The target is PhoE, a broad specificity phosphatase from Pseudomonadota. Its site combines helices bearing aromatic and aliphatic side chains with neighboring loops and several charged residues.

Target sequence: MGQIYLVRHGQASFGAANYDHLSTLGFEQARLLGQWFANSRQTFNRVVCGGMVRHRQTADTCFSELPRALLADTEWITDPGFAEFDHVEVLVKHCPEFADPVRFKAYVANHPEPKRAFEHTFVAGMQRWMGGELDHDYTESWSGFQERCVGALERVAASAEPGDSTIVFTSGGVISAICKHLLDLPAQKSLELNWSIANCSVTKLQHRPGKTSLNYLNNYAHLEWLGEANSVTYR

The binder is a nanobody, which starts as: QVQLQESGGGLVQPGGSLRLSCAASGTIDEFDAMGWYRQAPGKERELVASILMGALIVYAESVEGRFTISRDNVKNTLYLQMNSLKPEDTAMYYCRDIFGDSWGQGTQVTVSS

The two are predicted to dock like this:
Amino acid sequence: MGQIYLVRHGQASFGAANYDHLSTLGFEQARLLGQWFANSRQTFNRVVCGGMVRHRQTADTCFSELPRALLADTEWITDPGFAEFDHVEVLVKHCPEFADPVRFKAYVANHPEPKRAFEHTFVAGMQRWMGGELDHDYTESWSGFQERCVGALERVAASAEPGDSTIVFTSGGVISAICKHLLDLPAQKSLELNWSIANCSVTKLQHRPGKTSLNYLNNYAHLEWLGEANSVTYR
Amino acid sequence: QVQLQESGGGLVQPGGSLRLSCAASGTIDEFDAMGWYRQAPGKERELVASILMGALIVYAESVEGRFTISRDNVKNTLYLQMNSLKPEDTAMYYCRDIFGDSWGQGTQVTVSS
Repeated sequence: MGQIYLVRHGQASFGAANYDHLSTLGFEQARLLGQWFANSRQTFNRVVCGGMVRHRQTADTCFSELPRALLADTEWITDPGFAEFDHVEVLVKHCPEFADPVRFKAYVANHPEPKRAFEHTFVAGMQRWMGGELDHDYTESWSGFQERCVGALERVAASAEPGDSTIVFTSGGVISAICKHLLDLPAQKSLELNWSIANCSVTKLQHRPGKTSLNYLNNYAHLEWLGEANSVTYR
Repeated sequence: QVQLQESGGGLVQPGGSLRLSCAASGTIDEFDAMGWYRQAPGKERELVASILMGALIVYAESVEGRFTISRDNVKNTLYLQMNSLKPEDTAMYYCRDIFGDSWGQGTQVTVSS
């Protein structure tokens, strides 16, 4: 029996041109997760990062809090199969006006609650991507993303030895896709789950040959116990 | 709520350059939109440049190729590099957290001989 821990990266920040970077709060979230693992004496013999900077930063910060005795013989792997989907492409293929400054300014001016309007527009873009009829518009289709995420999980599971504990630093869309696969969720329910997965939350899976099952989902007790009042975020 | 403070404005001759800075404090959502606006005397504020979702950058046609929006993640600061300045660029320049509807106090840019 092996264990797989899926961690959503810490909160991402407003930053460099590619913007793949944790916020100050994101680093704090990862630090608190590391303290939680250290206090519970949880060990891991493999660390998998999804290939994004925010995944690595979350991993490095989390593991900086663990005593060296808990890190013995830990293997570090990068698997891009755990990388998030392209949010900007999903938005812009649905609503090209966000790439046009005149139309974007008009959009903001014409909505008294532009953040809420943007969020509804983005959800519609997600549903367009998930629909499948327009797959040719996208670099990666929604079904292709699903297959990639499940494939990455299967690689981790297939390479596990009995008693292995693997921790995976990844993103909410990836965790949602894996949960959809394991629980046979409808597409709309996996989308709703994606919105609920907290930054630096832990989703635990148990693995034996031929069977992977969900143990717990979206655990962020370390943030509620150790963190300040606004430590739980969903971005 | 983000708190914003602009700096870097001033008087410059046509063809010159300035770099505006906007120091941001507080929590910024990764889906947020940050931007630079300007308001010339007797005109409405107009969007000059924006960054949406941390990756989608757009410019007004009048400044494209001359202005560059960027940020410094360590300093939590948004920049506007303004090159090849024209008298028409004379305005009060404002930094904005677009979806949070927060504005800075503004910094004056004056382009004249």

All structures and binding outcomes here are computer predictions, not measurements. Numbering runs sequentially along each chain, without an antibody scheme.

At the start, the binder's CDR2 loop lays Leu52, Met53 and Leu56 against a surface that includes the target's Phe98, Phe118 and Phe122, with CDR1 and CDR3 alongside. Each variant mutates the incumbent, the best binder so far, and is compared with it.

## Positions 54 and 56

What happens if Gly54 goes to Asp and Leu56 to Phe, both in CDR2? The variant ranks worse, with no reliable pose. Gly54 only grazes the target, while Leu56 rests on its Val88, Val92 and Phe98. A rigid ring may fit there poorly, but either mutation could be responsible.

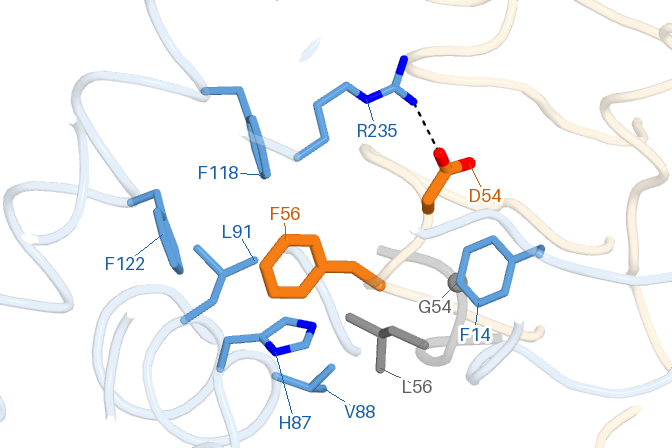
Leu56 to Phe and Gly54 to Asp near the target's Phe14, Val88 and Leu91, with old side chains gray, new ones orange and target residues blue. In every panel, a dashed line is a polar contact in that particular model; only those that persist from model to model count as bonds in the text.

## Positions 50 and 58

How about Ser50 to Met and Val58 to Ser, also in CDR2? The calculation favors this pair, which becomes the incumbent. Ser50 scarcely reaches the target's Phe104, whereas Met50 packs against it, as the binder's Leu52 now does too. Ser58 keeps the target's Pro101 but gives up Ala99. Covering an aromatic ring plausibly explains the gain, though neither mutation is tested alone.

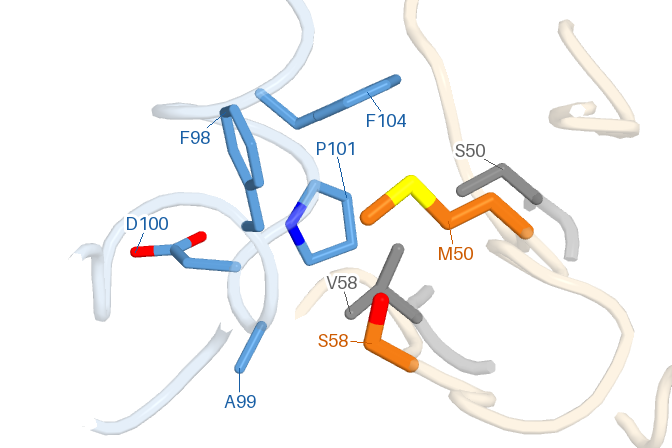
Val58 to Ser and Ser50 to Met beside the target's Ala99, Pro101 and Phe104.

## Positions 30 and 99

Can the binder take Glu30 to Leu in CDR1 and Phe99 to Gln in CDR3? The pair is predicted to be very harmful, and no dependable pose emerges. Glu30 forms a salt bridge with the target's Arg8 and a hydrogen bond with His87, which leucine cannot do. Phe99 lies against the target's Phe104, Pro114, Lys115 and Phe118, a largely nonpolar surface that probably suits glutamine poorly.

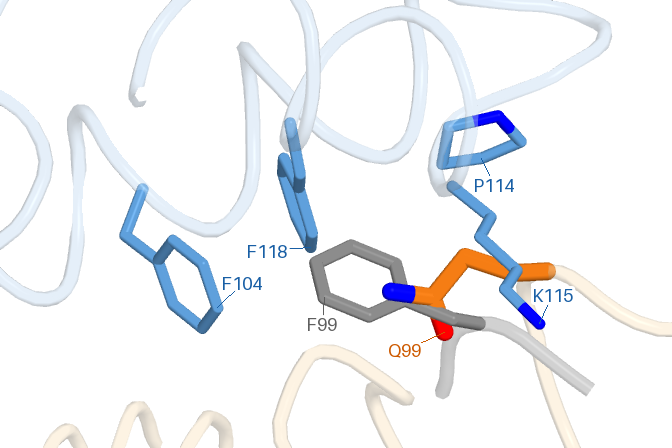
Phe99 to Gln among the target's Phe104, Pro114, Lys115 and Phe118.

## Positions 30 and 54

What if the charges are rearranged, with Glu30 to Arg and Gly54 to Asp? This ranks about the same, so the incumbent stays. Arg30 reaches the target's Trp195 and hydrogen-bonds to the backbone of Tyr234, but replaces the salt bridge to Arg8 with a nearby like charge. Asp54 settles against the target's Phe14. The gains and costs may cancel.

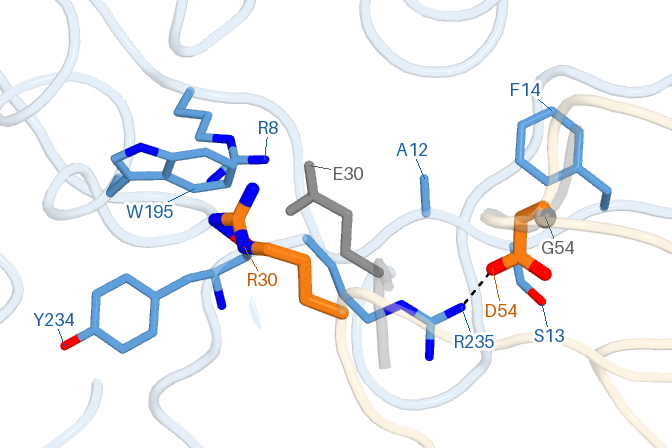
Glu30 to Arg and Gly54 to Asp near the target's Arg8, Phe14, Trp195 and Tyr234, with the old binder laid onto the new pose.

## Positions 31 and 55

Suppose one ring goes and another arrives: how do Phe31 to Met in CDR1 and Ala55 to Phe in CDR2 fare? They rank better and are carried forward. Met31 holds no steady contact, whereas Phe31 touches the target's Phe118 and Phe122. But where Ala55 merely brushes the target's Val88, Phe55 covers Phe14, His87 and Val88, which likely outweighs that loss. The binder's Asp32 also gains a salt bridge to the target's Arg235.

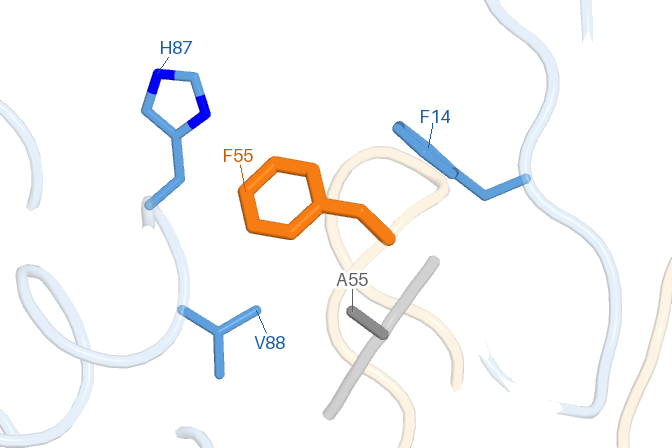
Ala55 to Phe beside the target's Phe14, His87 and Val88.

## Positions 58 and 99

What comes of trimming Ser58 to Ala and Phe99 to Gly? The calculation strongly disfavors it and cannot place the binder with confidence. Ser58, now against the target's Ala99 and Pro101, loses only a hydroxyl. Glycine removes the whole ring that meets the target's Phe104 and Phe118 and can loosen CDR3, so it is the likelier cause.

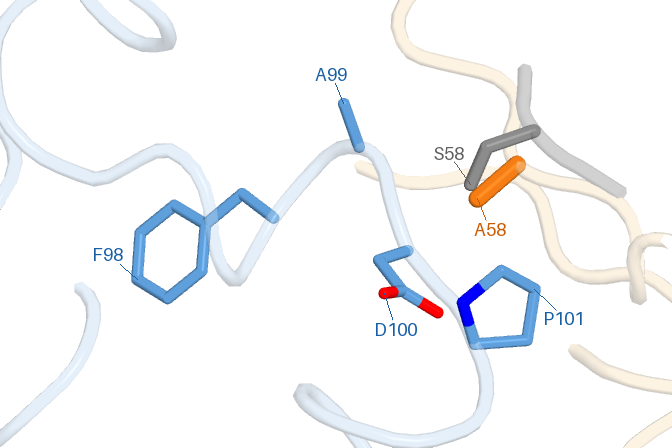
Ser58 to Ala near the target's Phe98 to Pro101, with the variant laid onto the earlier design's pose.

## Positions 56 and 58

How does CDR2 respond to Leu56 to Arg and Ser58 to Asn? The variant ranks far worse, and its pose is uncertain. Leu56 sits on the target's Leu91 and Phe98. Burying a charge there would probably be costly, although Asn58 may share the blame.

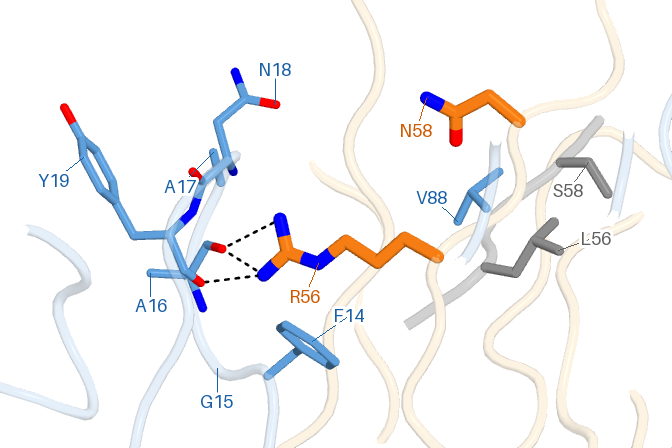
Leu56 to Arg and Ser58 to Asn, shown with the target's Phe14 to Tyr19 and Val88.

## Positions 55 and 58

Do two modest mutations, Phe55 to Tyr and Ser58 to Asn, make a difference? They are predicted to be very harmful. The pose shifts, and Tyr55 keeps the target's Val88 but loses Phe14 and His87. Asn58 adds a hydrogen bond to the backbone of the target's Phe98, yet the binder's Met50 leaves that residue. Accommodating either new polar group may disturb the surrounding packing.

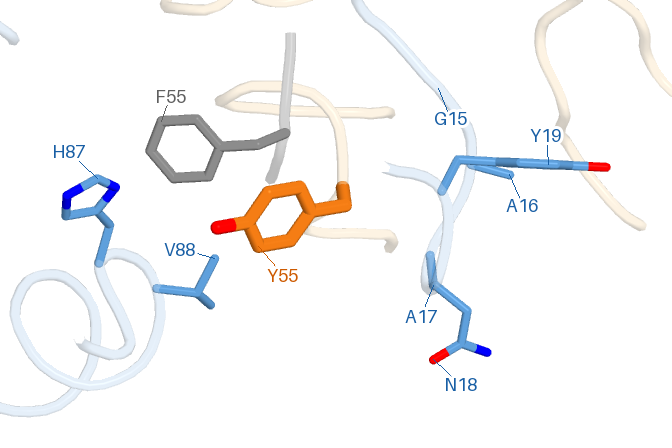
Phe55 to Tyr near the target's Gly15 to Tyr19, His87 and Val88.

## Positions 52 and 98

What about Leu52 to Glu in CDR2 with Ile98 to Leu in CDR3? This ranks far worse, leaving no trustworthy pose. Leu52 nestles among the target's Phe98, Phe104 and Phe118, where a carboxylate would shed water without finding a partner. That seems more damaging than reshaping Ile98, which touches the target's Phe104 and Val108.

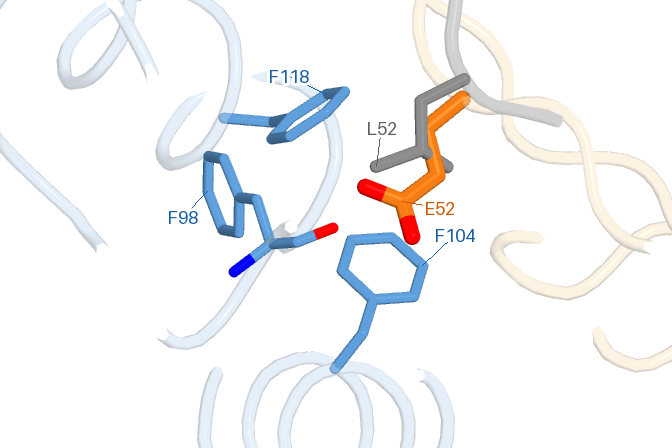
Leu52 to Glu among the target's Phe98, Phe104 and Phe118.

## Positions 56 and 58 again

Where do Leu56 to Val and Ser58 to Leu lead? They are disfavored by the calculation. Val56 retains the target's Leu91 and Phe98, and Leu58 spreads beyond Ala99 and Pro101 onto the target's Phe98, Asp100 and Phe104. The binder's Met50 loses the target's Phe98, perhaps through crowding, but the contacts do not clearly explain the result.

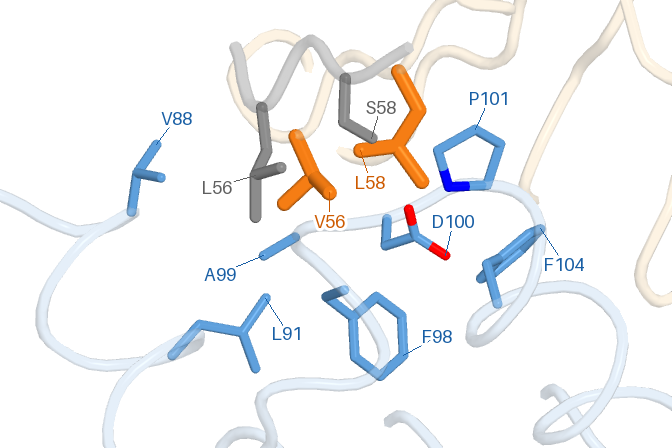
Ser58 to Leu and Leu56 to Val beside the target's Leu91, Phe98, Pro101 and Phe104.

## Positions 30 and 54 again

What do Glu30 to Arg and Gly54 to Asp do in the present incumbent? Here they are predicted to be helpful, and both are kept. Glu30 by now only skims the target's Arg235, so there is no Arg8 salt bridge to sacrifice. Arg30 lies along the target's Trp195 and Tyr234 and hydrogen-bonds to both backbones. Asp54 rests on the target's Phe14, which glycine hardly reaches, and pairs with Arg235. The value of a mutation appears to depend on its surroundings.

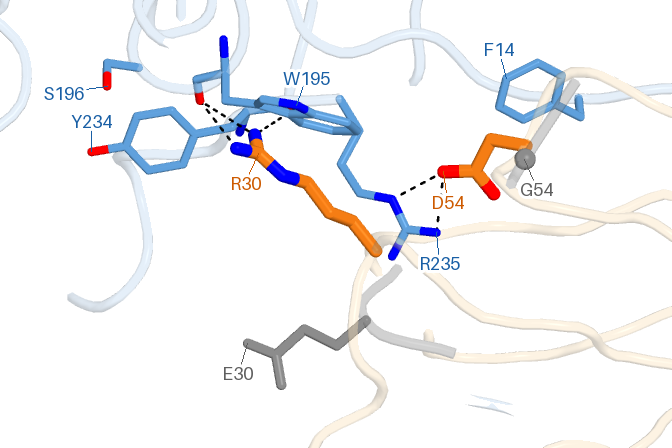
Glu30 to Arg and Gly54 to Asp near the target's Phe14, Trp195, Tyr234 and Arg235, with the old binder laid onto the new pose.

## Positions 51 and 52

Is there room in CDR2 for Ile51 to Trp and Leu52 to Tyr? The variant ranks far worse. Trp51 makes fuller contact with the target's Phe14, and Tyr52 keeps leucine's aromatic partners while hydrogen-bonding to the backbone of the target's Phe98. However, the binder's Arg30 loses its bond to the target's Tyr234, and Met31 leaves the target's Phe122. The extra bulk may unsettle CDR1.

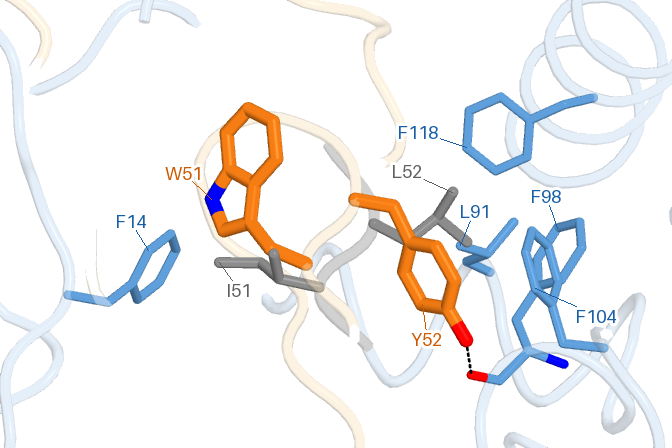
Leu52 to Tyr and Ile51 to Trp with the target's Phe14, Phe98, Phe104 and Phe118.

## Positions 58 and 99 again

How do Ser58 to Asp and Phe99 to Ile compare with the incumbent? The calculation disfavors them heavily, and the binder sits differently. Asp58 trades the target's Ala99 for a salt bridge with Lys105. Ile99 keeps most of the ring's partners but loses the target's Pro114. Hydrophobicity alone may not replace phenylalanine's shape, though the new charge could also move the binder.

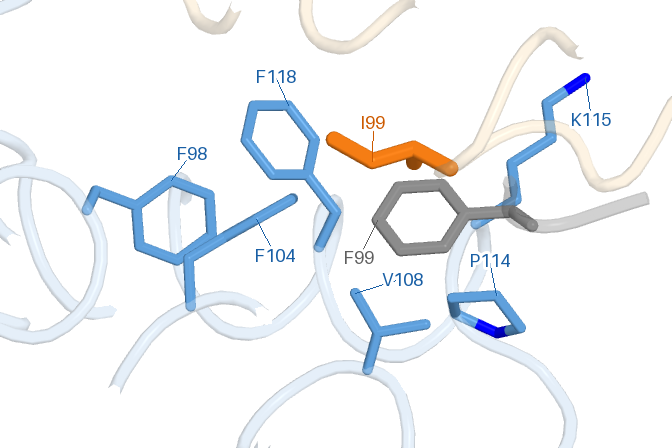
Phe99 to Ile among the target's Phe104, Pro114, Lys115 and Phe118.

## Serine at 54, isoleucine at 56

What follows from Asp54 to Ser and Leu56 to Ile? The pair is predicted to be harmful. Ser54 still touches the target's Phe14 but cannot form the salt bridge to Arg235. Ile56 holds the target's Leu91 and Phe98 while losing Val92. Either loss could account for the drop.

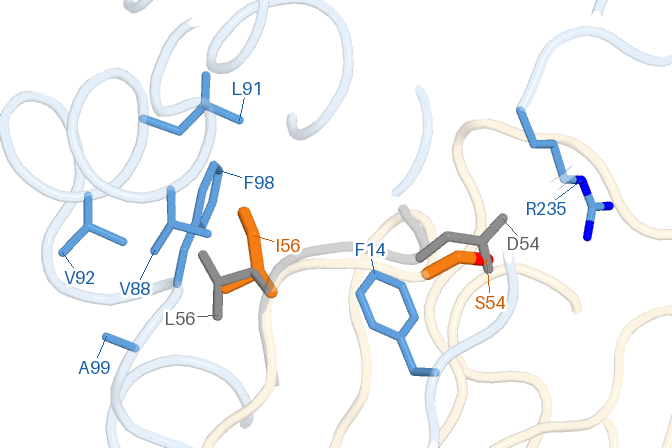
Leu56 to Ile and Asp54 to Ser near the target's Phe14, Val92, Phe98 and Arg235.

## Valine at 54 and 56

And if Asp54 goes to Val and Leu56 to Val? This also ranks worse. Val54 keeps the target's Phe14 without the Arg235 salt bridge, and Val56 meets the target's Val88 instead of Leu91, Val92 and Phe98. Both the acid's charge and leucine's reach plausibly matter.

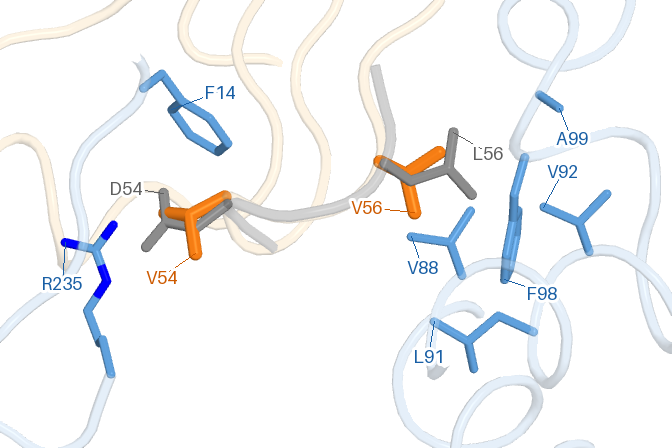
Leu56 to Val and Asp54 to Val near the target's Phe14, Val88, Leu91 and Arg235.

## Positions 53 and 54

What is the effect of Met53 to Tyr and Asp54 to Lys in CDR2? The variant is disfavored by the calculation. Flexible Met53 spans the target's Phe118, Phe122 and Trp195, while the stiffer Tyr53 reaches only Phe118. Lys54 forfeits the salt bridge and brings a positive charge near the target's Arg8. Both mutations may contribute.

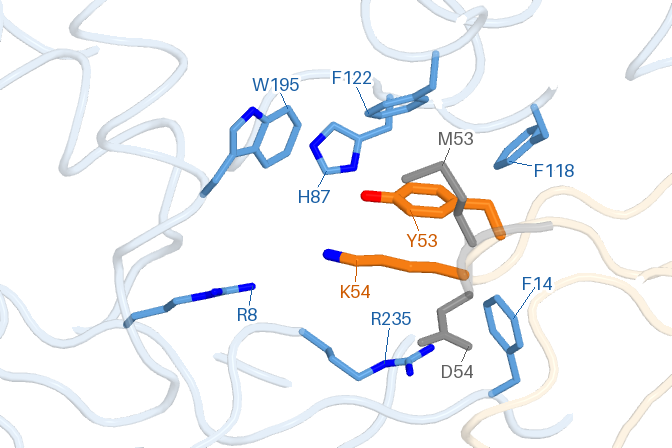
Met53 to Tyr and Asp54 to Lys with the target's Arg8, Phe118, Phe122, Trp195 and Arg235.

## Isoleucine at 30, alanine at 54

Can nonpolar side chains serve, with Arg30 to Ile and Asp54 to Ala? They are predicted to be very harmful. Ile30 touches the target's Arg235 but lacks arginine's hydrogen bonds to Trp195 and Tyr234, and Ala54 keeps only the target's Phe14. The binder's Met31 also leaves the target's Phe118 and Phe122, suggesting that the polar links support nearby packing.

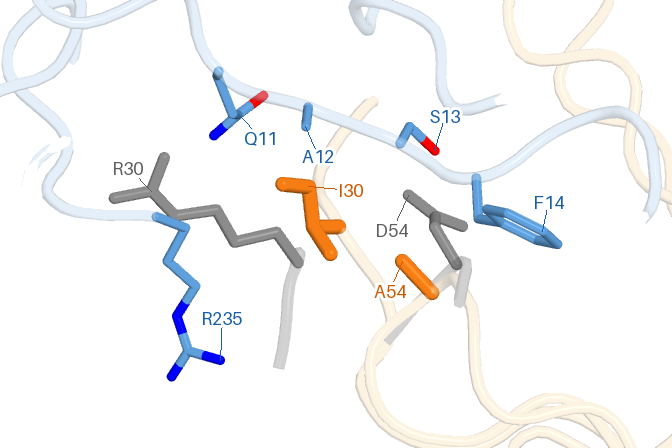
Arg30 to Ile and Asp54 to Ala near the target's Phe14 and Arg235, with the old binder laid onto the new pose.

## What the predictions favor

The best design carries Ser50 to Met, Val58 to Ser, Phe31 to Met, Ala55 to Phe, Glu30 to Arg and Gly54 to Asp. It ranks far better than the start, and its interface is predicted with confidence.

Final sequence: QVQLQESGGGLVQPGGSLRLSCAASGTIDRMDAMGWYRQAPGKERELVAMILMDFLISYAESVEGRFTISRDNVKNTLYLQMNSLKPEDTAMYYCRDIFGDSWGQGTQVTVSS

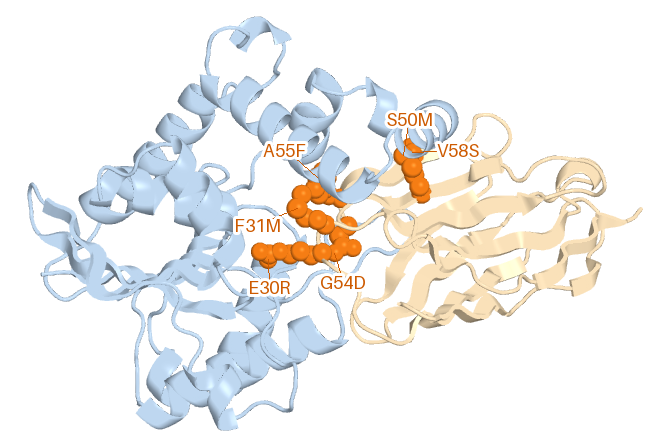
The whole final complex, with the target pale blue, the binder pale orange and the side chains that differ from the start as orange spheres.

So what does PhoE want from a binder? The predictions favor a hydrophobic core, with the binder's Met50, Leu52, Met53 and Phe99 covering the target's Phe98, Phe104, Phe118 and Phe122. Beside it, the binder's Phe55 and Leu56 suit the helical surface from the target's His87 to Val92, and a small serine fares best at binder position 58. The favored polar partners are the binder's Arg30, bonding to the backbone of the target's Trp195 and Tyr234, and its Asp54, pairing with the target's Arg235.

The predictions disfavor charge or extra bulk at binder positions 52 and 56, losing the ring at 99, tyrosine at 53 or 55, and removing the acid at 54. Because the mutations come in pairs, each of these preferences is an inference. A new contact seems worthwhile only when it outweighs what the rest of the interface gives up.